A binding site that mixes greasy side chains with acidic ones poses a chemical problem: a binder has to cover the first kind without taking water from the second and giving nothing back. The target here, an RNA-binding S4 domain-containing protein from Actinomycetes, offered such a surface, and the binder was a nanobody. All structures and binding effects described here came from computation, not experiment.

Target sequence: MAHPGTEPVDVPIRDTAIRLGQFLKLSGLIDSGADAKAVIANGLVTVNGEVENRRGRQLQPADVVMFAGRGARVAAG

Starting nanobody: EVQLVESGGGLVQAGESLRLSCAASGSVSRILMIGWYRQPPGKQREGVAAIIMDRVLKYAESVKGRFAISKANAKNTVYLQMNSLRPEDTAVYYCKVLLRSGAYWGQGTQVTVSS

Backbone model:
Amino acid sequence: MAHPGTEPVDVPIRDTAIRLGQFLKLSGLIDSGADAKAVIANGLVTVNGEVENRRGRQLQPADVVMFAGRGARVAAG
Amino acid sequence: EVQLVESGGGLVQAGESLRLSCAASGSVSRILMIGWYRQPPGKQREGVAAIIMDRVLKYAESVKGRFAISKANAKNTVYLQMNSLRPEDTAVYYCKVLLRSGAYWGQGTQVTVSS
């Protein structure tokens, strides 16, 4: 089941890529790096519709991250 | 140290209801997710229902409209109301809680639905 009712918020990044764990904090989808580690490892986060278990997954502009019914899209700075 | 105690399982006929409960105790910090998984006979454990970040309810498609998850605010206790049970709901049901420190599982409660 997709979560189309909540449009991802565009979140600009400074570099050409960002790690998933850092992006969860930057985007405000989660407040804490430790919490981000736990939710990622336990399959609660998707990137482009697929579960991602690696906190270090590199994200690039246009990638969409979803967590707990909210979404953020990586945008070029 | 976190302990999870499930209860409410049993044998019922198709179409009947059961209510499972899971109480979390011990050093329970902020709960990131609490919910229910099940392992049907001969199959892998699968997610059933969860409350994520105390605000988002998520259900497996096979149980939507029949099962309802809820939480008692003061007690770190989650419930699973299971209505219109079917034989394919037969499984061991496990409670899972996710804290910053990691995931914890209960020992499971058997639910058997006969036709």

Numbering runs sequentially along each chain, without an antibody scheme, and residues are the nanobody's unless marked as the target's.

In the starting model, CDR1 and CDR3 shared a target helix. R30 and R100 formed salt bridges with target D35, L32 and L98 lay against target V39, and K96 hydrogen-bonded to target N42. M33 covered target L44, while CDR2 rested on target F67, A68 and R70. Each variant was built on the best design so far, initially this one, and compared with it.

The predicted binding outcome for L32F+I52V was a large loss. Phenylalanine kept leucine's contacts with target D35 and V39 and reached target A38, which L98 ceased to touch. Valine, shorter than isoleucine, traded target F67 for target L44. Crowding at the helix or poorer coverage of the target's aromatic ring could have been responsible.

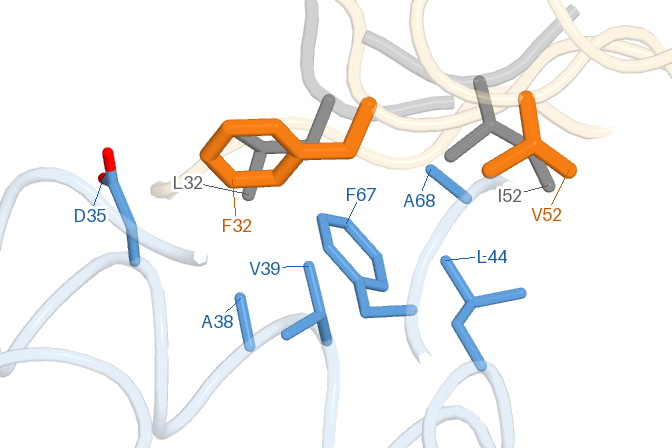
L32F+I52V beside target D35, A38, V39, L44, F67 and A68, with old side chains gray, new ones orange and target residues blue. Here and below, any dashes link polar atoms that lie close in one sampled model; a bond that most other predictions lack is treated as absent in the text.

R55H+L98A+R100Y was worth a look because it sharply impaired predicted binding. The variant could not be placed reliably, so only the old contacts offered clues. Alanine removed most of a leucine that had covered target A38, V39 and N42, and the arginines that had bonded to target D35 and the target A68 backbone were gone.

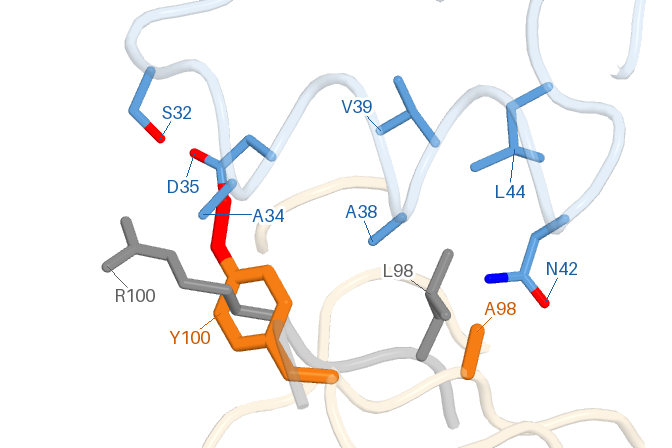
R100Y and L98A near target S32, A34, D35, A38, V39 and N42.

Upon R55L+V56I+A103I, the complex was predicted to form far less readily. Leucine's side chain could not supply the hydrogen bond from R55 to the target A68 backbone, and the isoleucines added bulk beside target A68 and N42. With no trustworthy bound structure, the cause remained open.

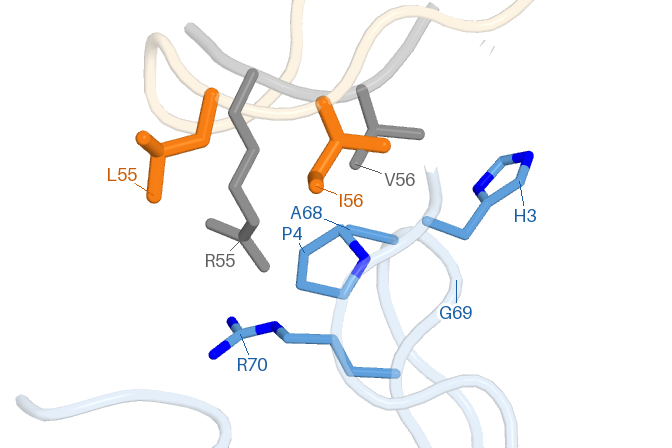
V56I and R55L near target A68, G69 and R70.

For R30D+L32M, the computed outcome was a heavy loss. Aspartate gave up the salt bridge to target D35 and found no stable partner, as might be expected when one acid is placed near another. Methionine still touched target D35 but left target V39. A new contact between M53 and target A68 evidently did not compensate.

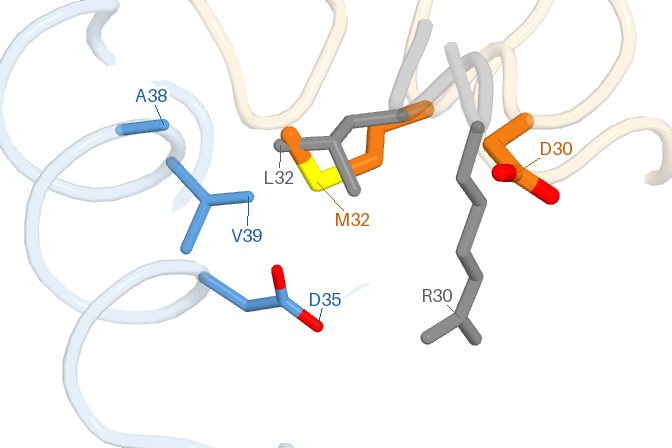
R30D+L32M beside target D35, A38 and V39.

R30Y+L32I deserved attention because it greatly weakened modelled binding. Neutral tyrosine lost hold of target D35, and isoleucine, which branches closer to the backbone than leucine, only grazed the helix. The loosening seemed to spread: M33 left target L44, L98 left target V39, and R55 lost its bond to the target A68 backbone.

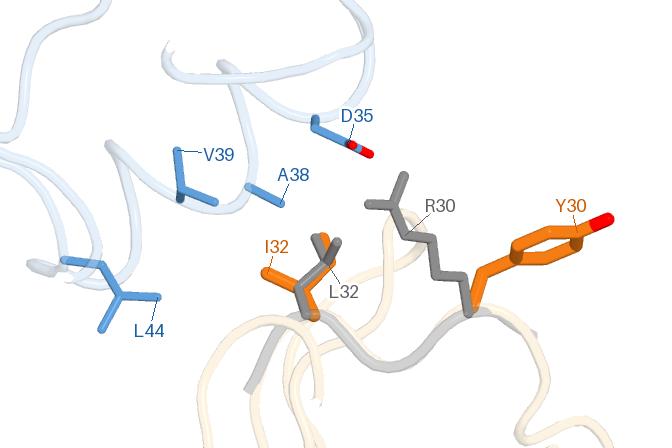
R30Y+L32I beside target D35, A38, V39 and L44.

With L32Q+L99Y, the complex was expected to form much less readily. No dependable arrangement emerged. A polar amide may have been a poor substitute for leucine against target V39, though the large ring at 99, where leucine had only brushed target A38, could also have mattered.

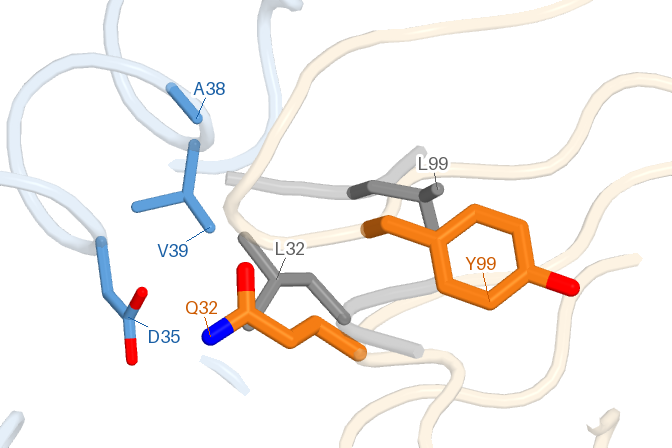
L32Q+L99Y laid onto the earlier design's pose, near target D35, A38 and V39.

The predicted outcome for R55K+V56D+R100T was a wash. Lysine lost the bond to the target A68 backbone and stayed near the like charge of target R70, while D56 bonded to the target G69 backbone and I52 reached target L44. Threonine replaced the salt bridge to target D35 with a hydrogen bond, suggesting that position 100 did not need a charge. The starting nanobody remained the best design so far.

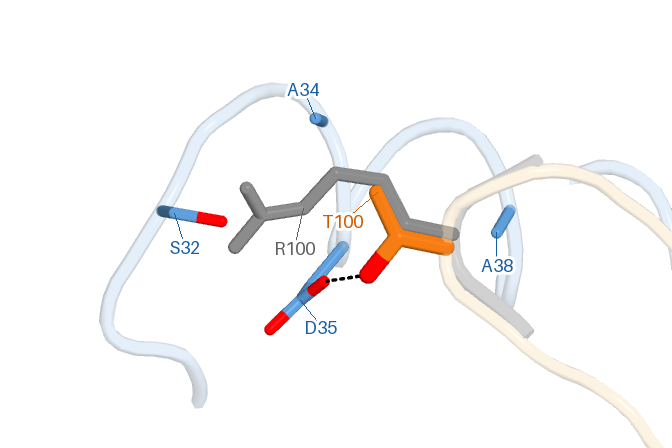
R100T beside target S32, A34, D35 and A38.

K96S+R100K merited a look because it severely impaired computed binding. Lysine preserved the charge at 100, yet the variant had no reliable placement. Serine was probably too short to reach target N42 as K96 had, although the two swaps were not tested separately.

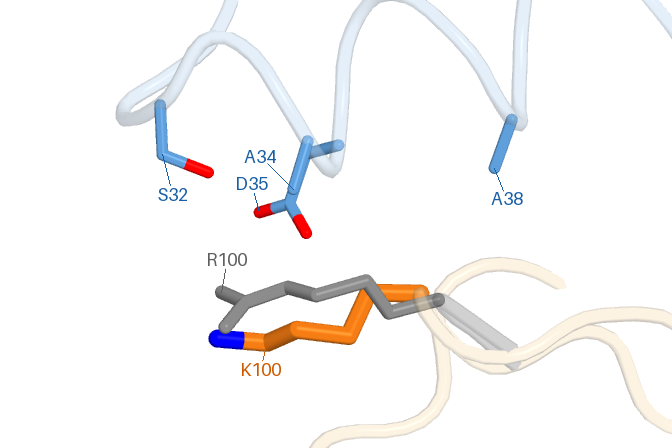
R100K near target S32, A34, D35 and A38.

Upon R30N+A103T, the modelled complex formed far less readily. Threonine turned a glancing contact with target N42 into a hydrogen bond, but asparagine did not maintain arginine's link to target D35. M33 also slipped off target L44, and R55 lost its backbone bond to target A68. The losses apparently outweighed the new bond.

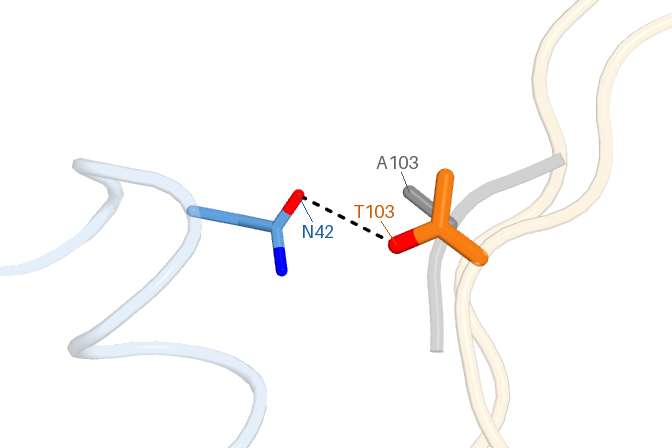
A103T beside target N42.

The computed result for R30H+L32N+L99I was a large loss. Its contacts were too uncertain to read. Histidine, mostly neutral, would be a weak stand-in for arginine at target D35, and asparagine would offer target V39 less nonpolar surface than leucine had.

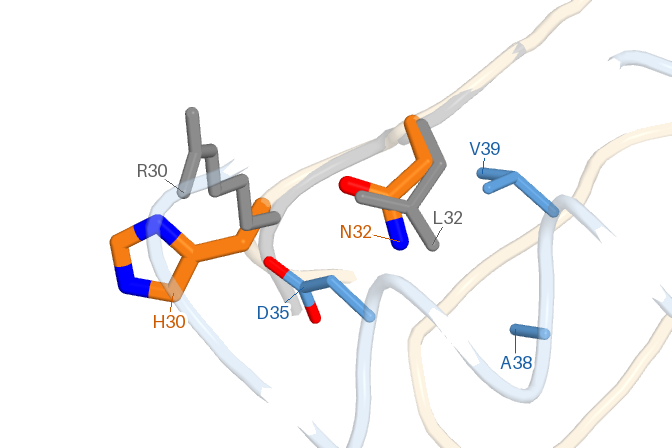
L32N and R30H laid onto the earlier design's pose, near target D35, A38 and V39.

R30T+L32Y was of interest because it sharply reduced predicted binding. Threonine made no lasting contact, and tyrosine lay on target V39 without touching target D35. R100 also lost its salt bridge, leaving that aspartate without its former charged partners, a plausible source of the damage. M53 gained target A68, but M33 lost target L44.

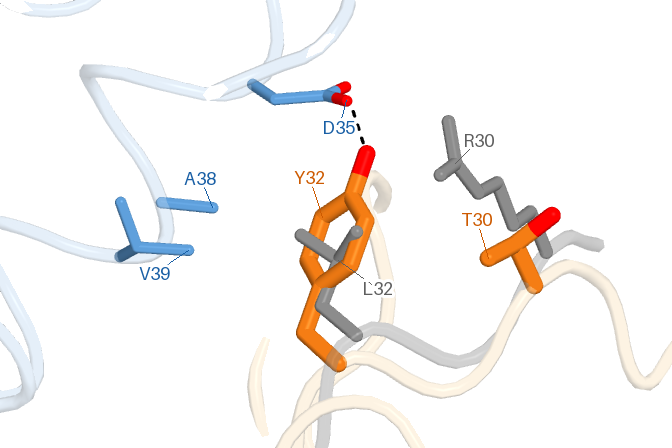
R30T+L32Y beside target D35, A38 and V39.

After R30K+L98R+L99V, the complex was predicted to form much less readily. The model settled on no convincing orientation. Lysine kept the charge at 30, but arginine at 98 brought a charged group to where leucine had covered target A38 and V39, and burying it there would probably be costly.

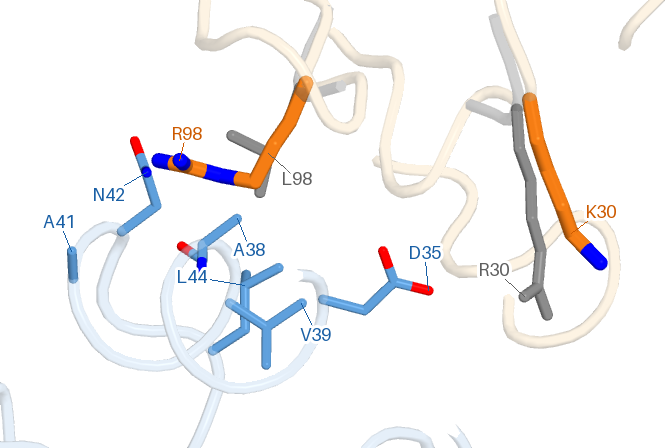
L98R and R30K laid onto the earlier design's pose, near target D35, A38, V39 and N42.

For V56N+L98F, the modelled outcome was a steep loss. Again the bound geometry was uncertain. Phenylalanine kept position 98 hydrophobic, so leucine's shape may have mattered against the target helix, but replacing the valine on target A68 with a polar residue could have contributed.

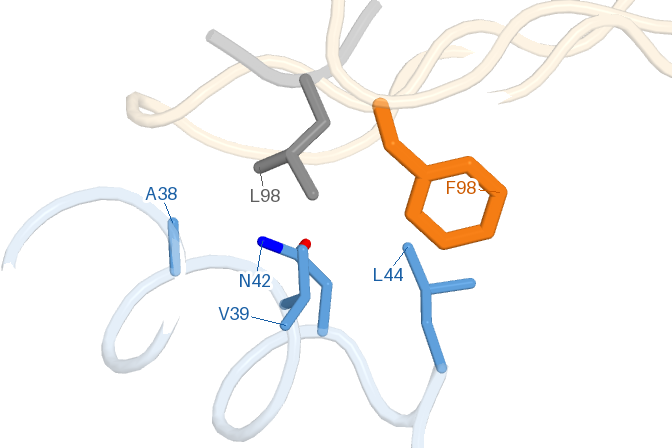
L98F near target A38, V39, N42 and L44.

V56R+K96R was worth examining because it badly impaired predicted binding. R96 still hydrogen-bonded to target N42, and R56 rested on target A68, taking over the backbone bond from R55. Such similar contacts did not explain so large a drop.

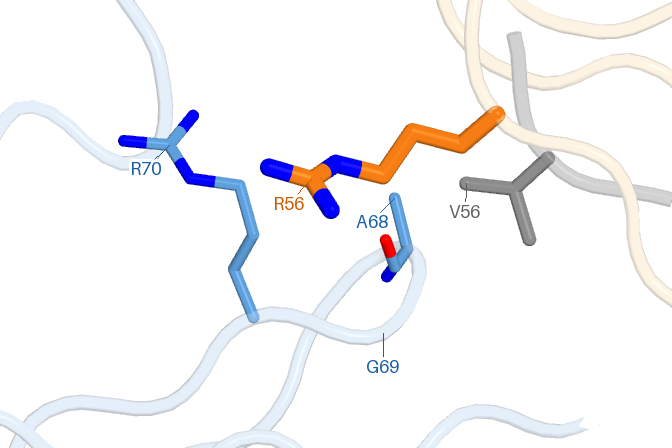
V56R beside target A68, G69 and R70.

Upon R55H+V56A+R100V, the modelled complex formed about as readily as before. Alanine stayed on target A68, while histidine merely skimmed it and valine only grazed target A34, D35 and A38. The polar bonds of both arginines thus seemed dispensable, which cast suspicion on L98A or the bulky tyrosine in the earlier R55H+L98A+R100Y. These swaps were not kept.

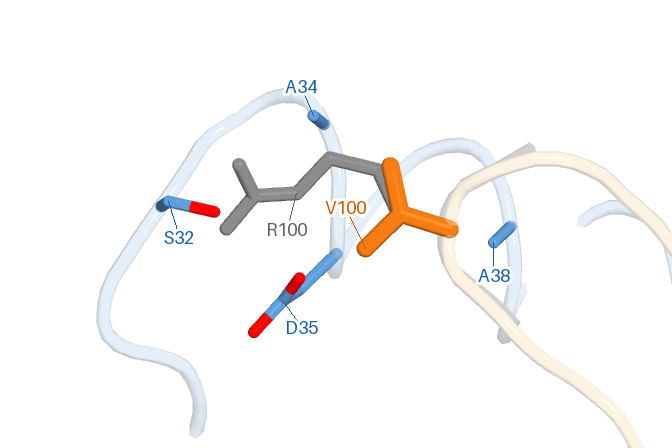
R100V beside target S32, A34, D35 and A38.

The predicted outcome for M53L+V56D was a loss. Leucine still lay on target F67 and aspartate on target A68, but the nanobody shifted and R55 lost its bond to the target A68 backbone. V56D had been tolerated in other company, so M53L or the combination may have been at fault.

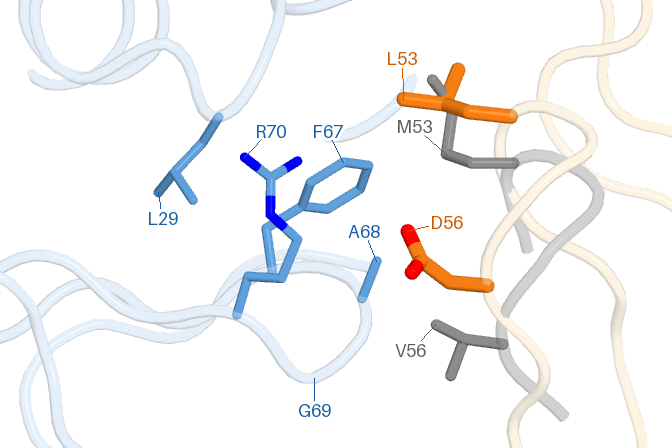
M53L+V56D beside target L29, F67, A68, G69 and R70.

R55Y+V56Y+R100Q was worth a look because it improved predicted binding. Y55 gave up the backbone bond but lay against target A68 and R70 without arginine's like charge. Y56 extended valine's coverage from target A68 to G69, and I52 gained target L44. Glutamine stayed on target A34 and exchanged the salt bridge to target D35 for a hydrogen bond. Other swaps at these same three positions had only broken even, so the broad tyrosine rings plausibly helped, though glutamine may have shared the credit. This variant became the best design so far.

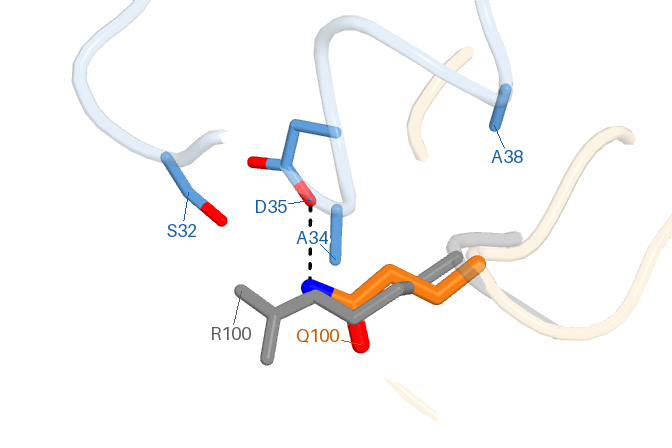
R100Q beside target S32, A34, D35 and A38.

With Y55Q+Y56F added to that design, the complex was expected to form far less readily. Glutamine lost the tyrosine's contacts with target A68 and R70, and I52 left target L44. Phenylalanine still covered target A68 and G69, which pointed toward position 55, although a role for the missing hydroxyl at 56 could not be excluded. Both tyrosines stayed in the best design so far.

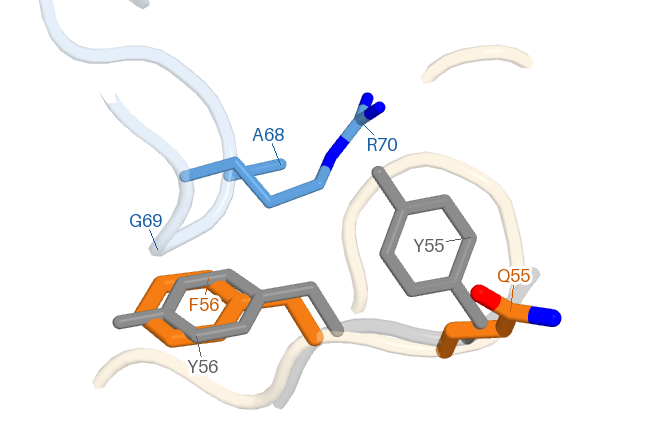
Y55Q+Y56F beside target A68, G69 and R70.

The predicted outcome for M53Y+Y55R, against the best design so far, was a gain. Methionine had touched only target F67. Tyrosine kept that contact, spread across target I30, D31 and D35, and hydrogen-bonded to target D35 and the target D31 backbone. The restored R55 now formed a salt bridge with target D31 instead of sitting by target R70. Y56 moved from target G69 to R70, while L32 lost target V39 and I52 lost target L44. Engaging the acidic patch seemed to outweigh those losses, and both swaps were kept, their separate contributions unknown.

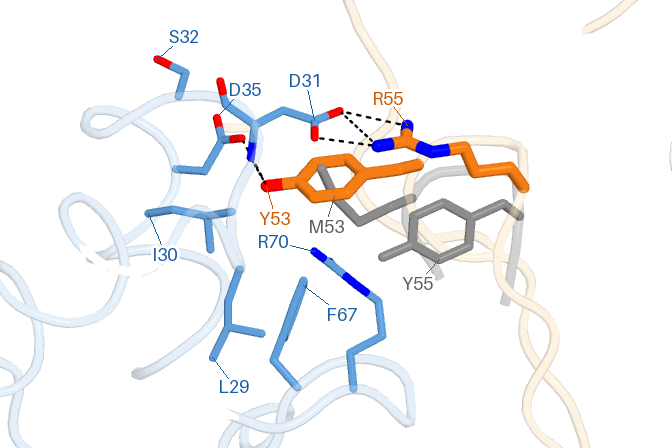
M53Y+Y55R beside target I30, D31, D35, F67 and R70.

That variant was the best overall. It differed from the start by M53Y+V56Y+R100Q, was predicted to bind far better, and had a confidently modelled interface.

Final nanobody: EVQLVESGGGLVQAGESLRLSCAASGSVSRILMIGWYRQPPGKQREGVAAIIYDRYLKYAESVKGRFAISKANAKNTVYLQMNSLRPEDTAVYYCKVLLQSGAYWGQGTQVTVSS

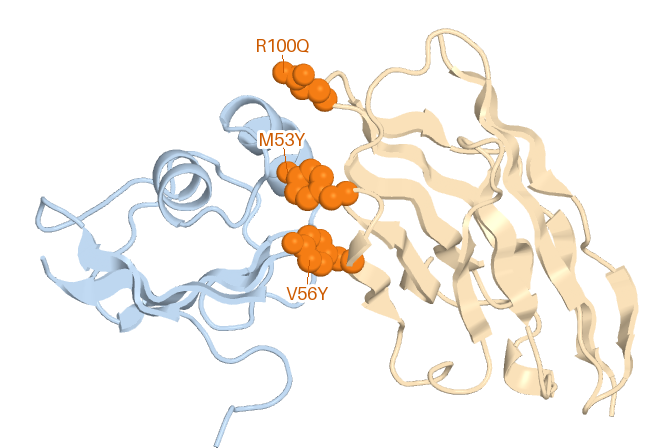
The final complex, with the target pale blue, the nanobody pale orange and the side chains changed by M53Y+V56Y+R100Q as orange spheres.

The predictions favored a binder that gave the target's acids polar partners: arginine at 30 for target D35, tyrosine at 53 to link that acidic patch with target F67, and, alongside that tyrosine, arginine at 55 for target D31. They also favored a broad ring at 56 over target A68, and lysine at 96 for target N42. Position 100 was more forgiving, with neutral glutamine ending up against target A34.

For the nonpolar surface, the predictions favored keeping L32 and L98 on the target helix, M33 on target L44, and I52 on target F67 and A68. Every variant that altered 30, 32, 96 or 98 fared far worse, although each carried more than one swap. The changes they argued against were removing the arginine at 30, shortening or enlarging the lysine at 96, and giving either leucine a different shape or a polar side chain.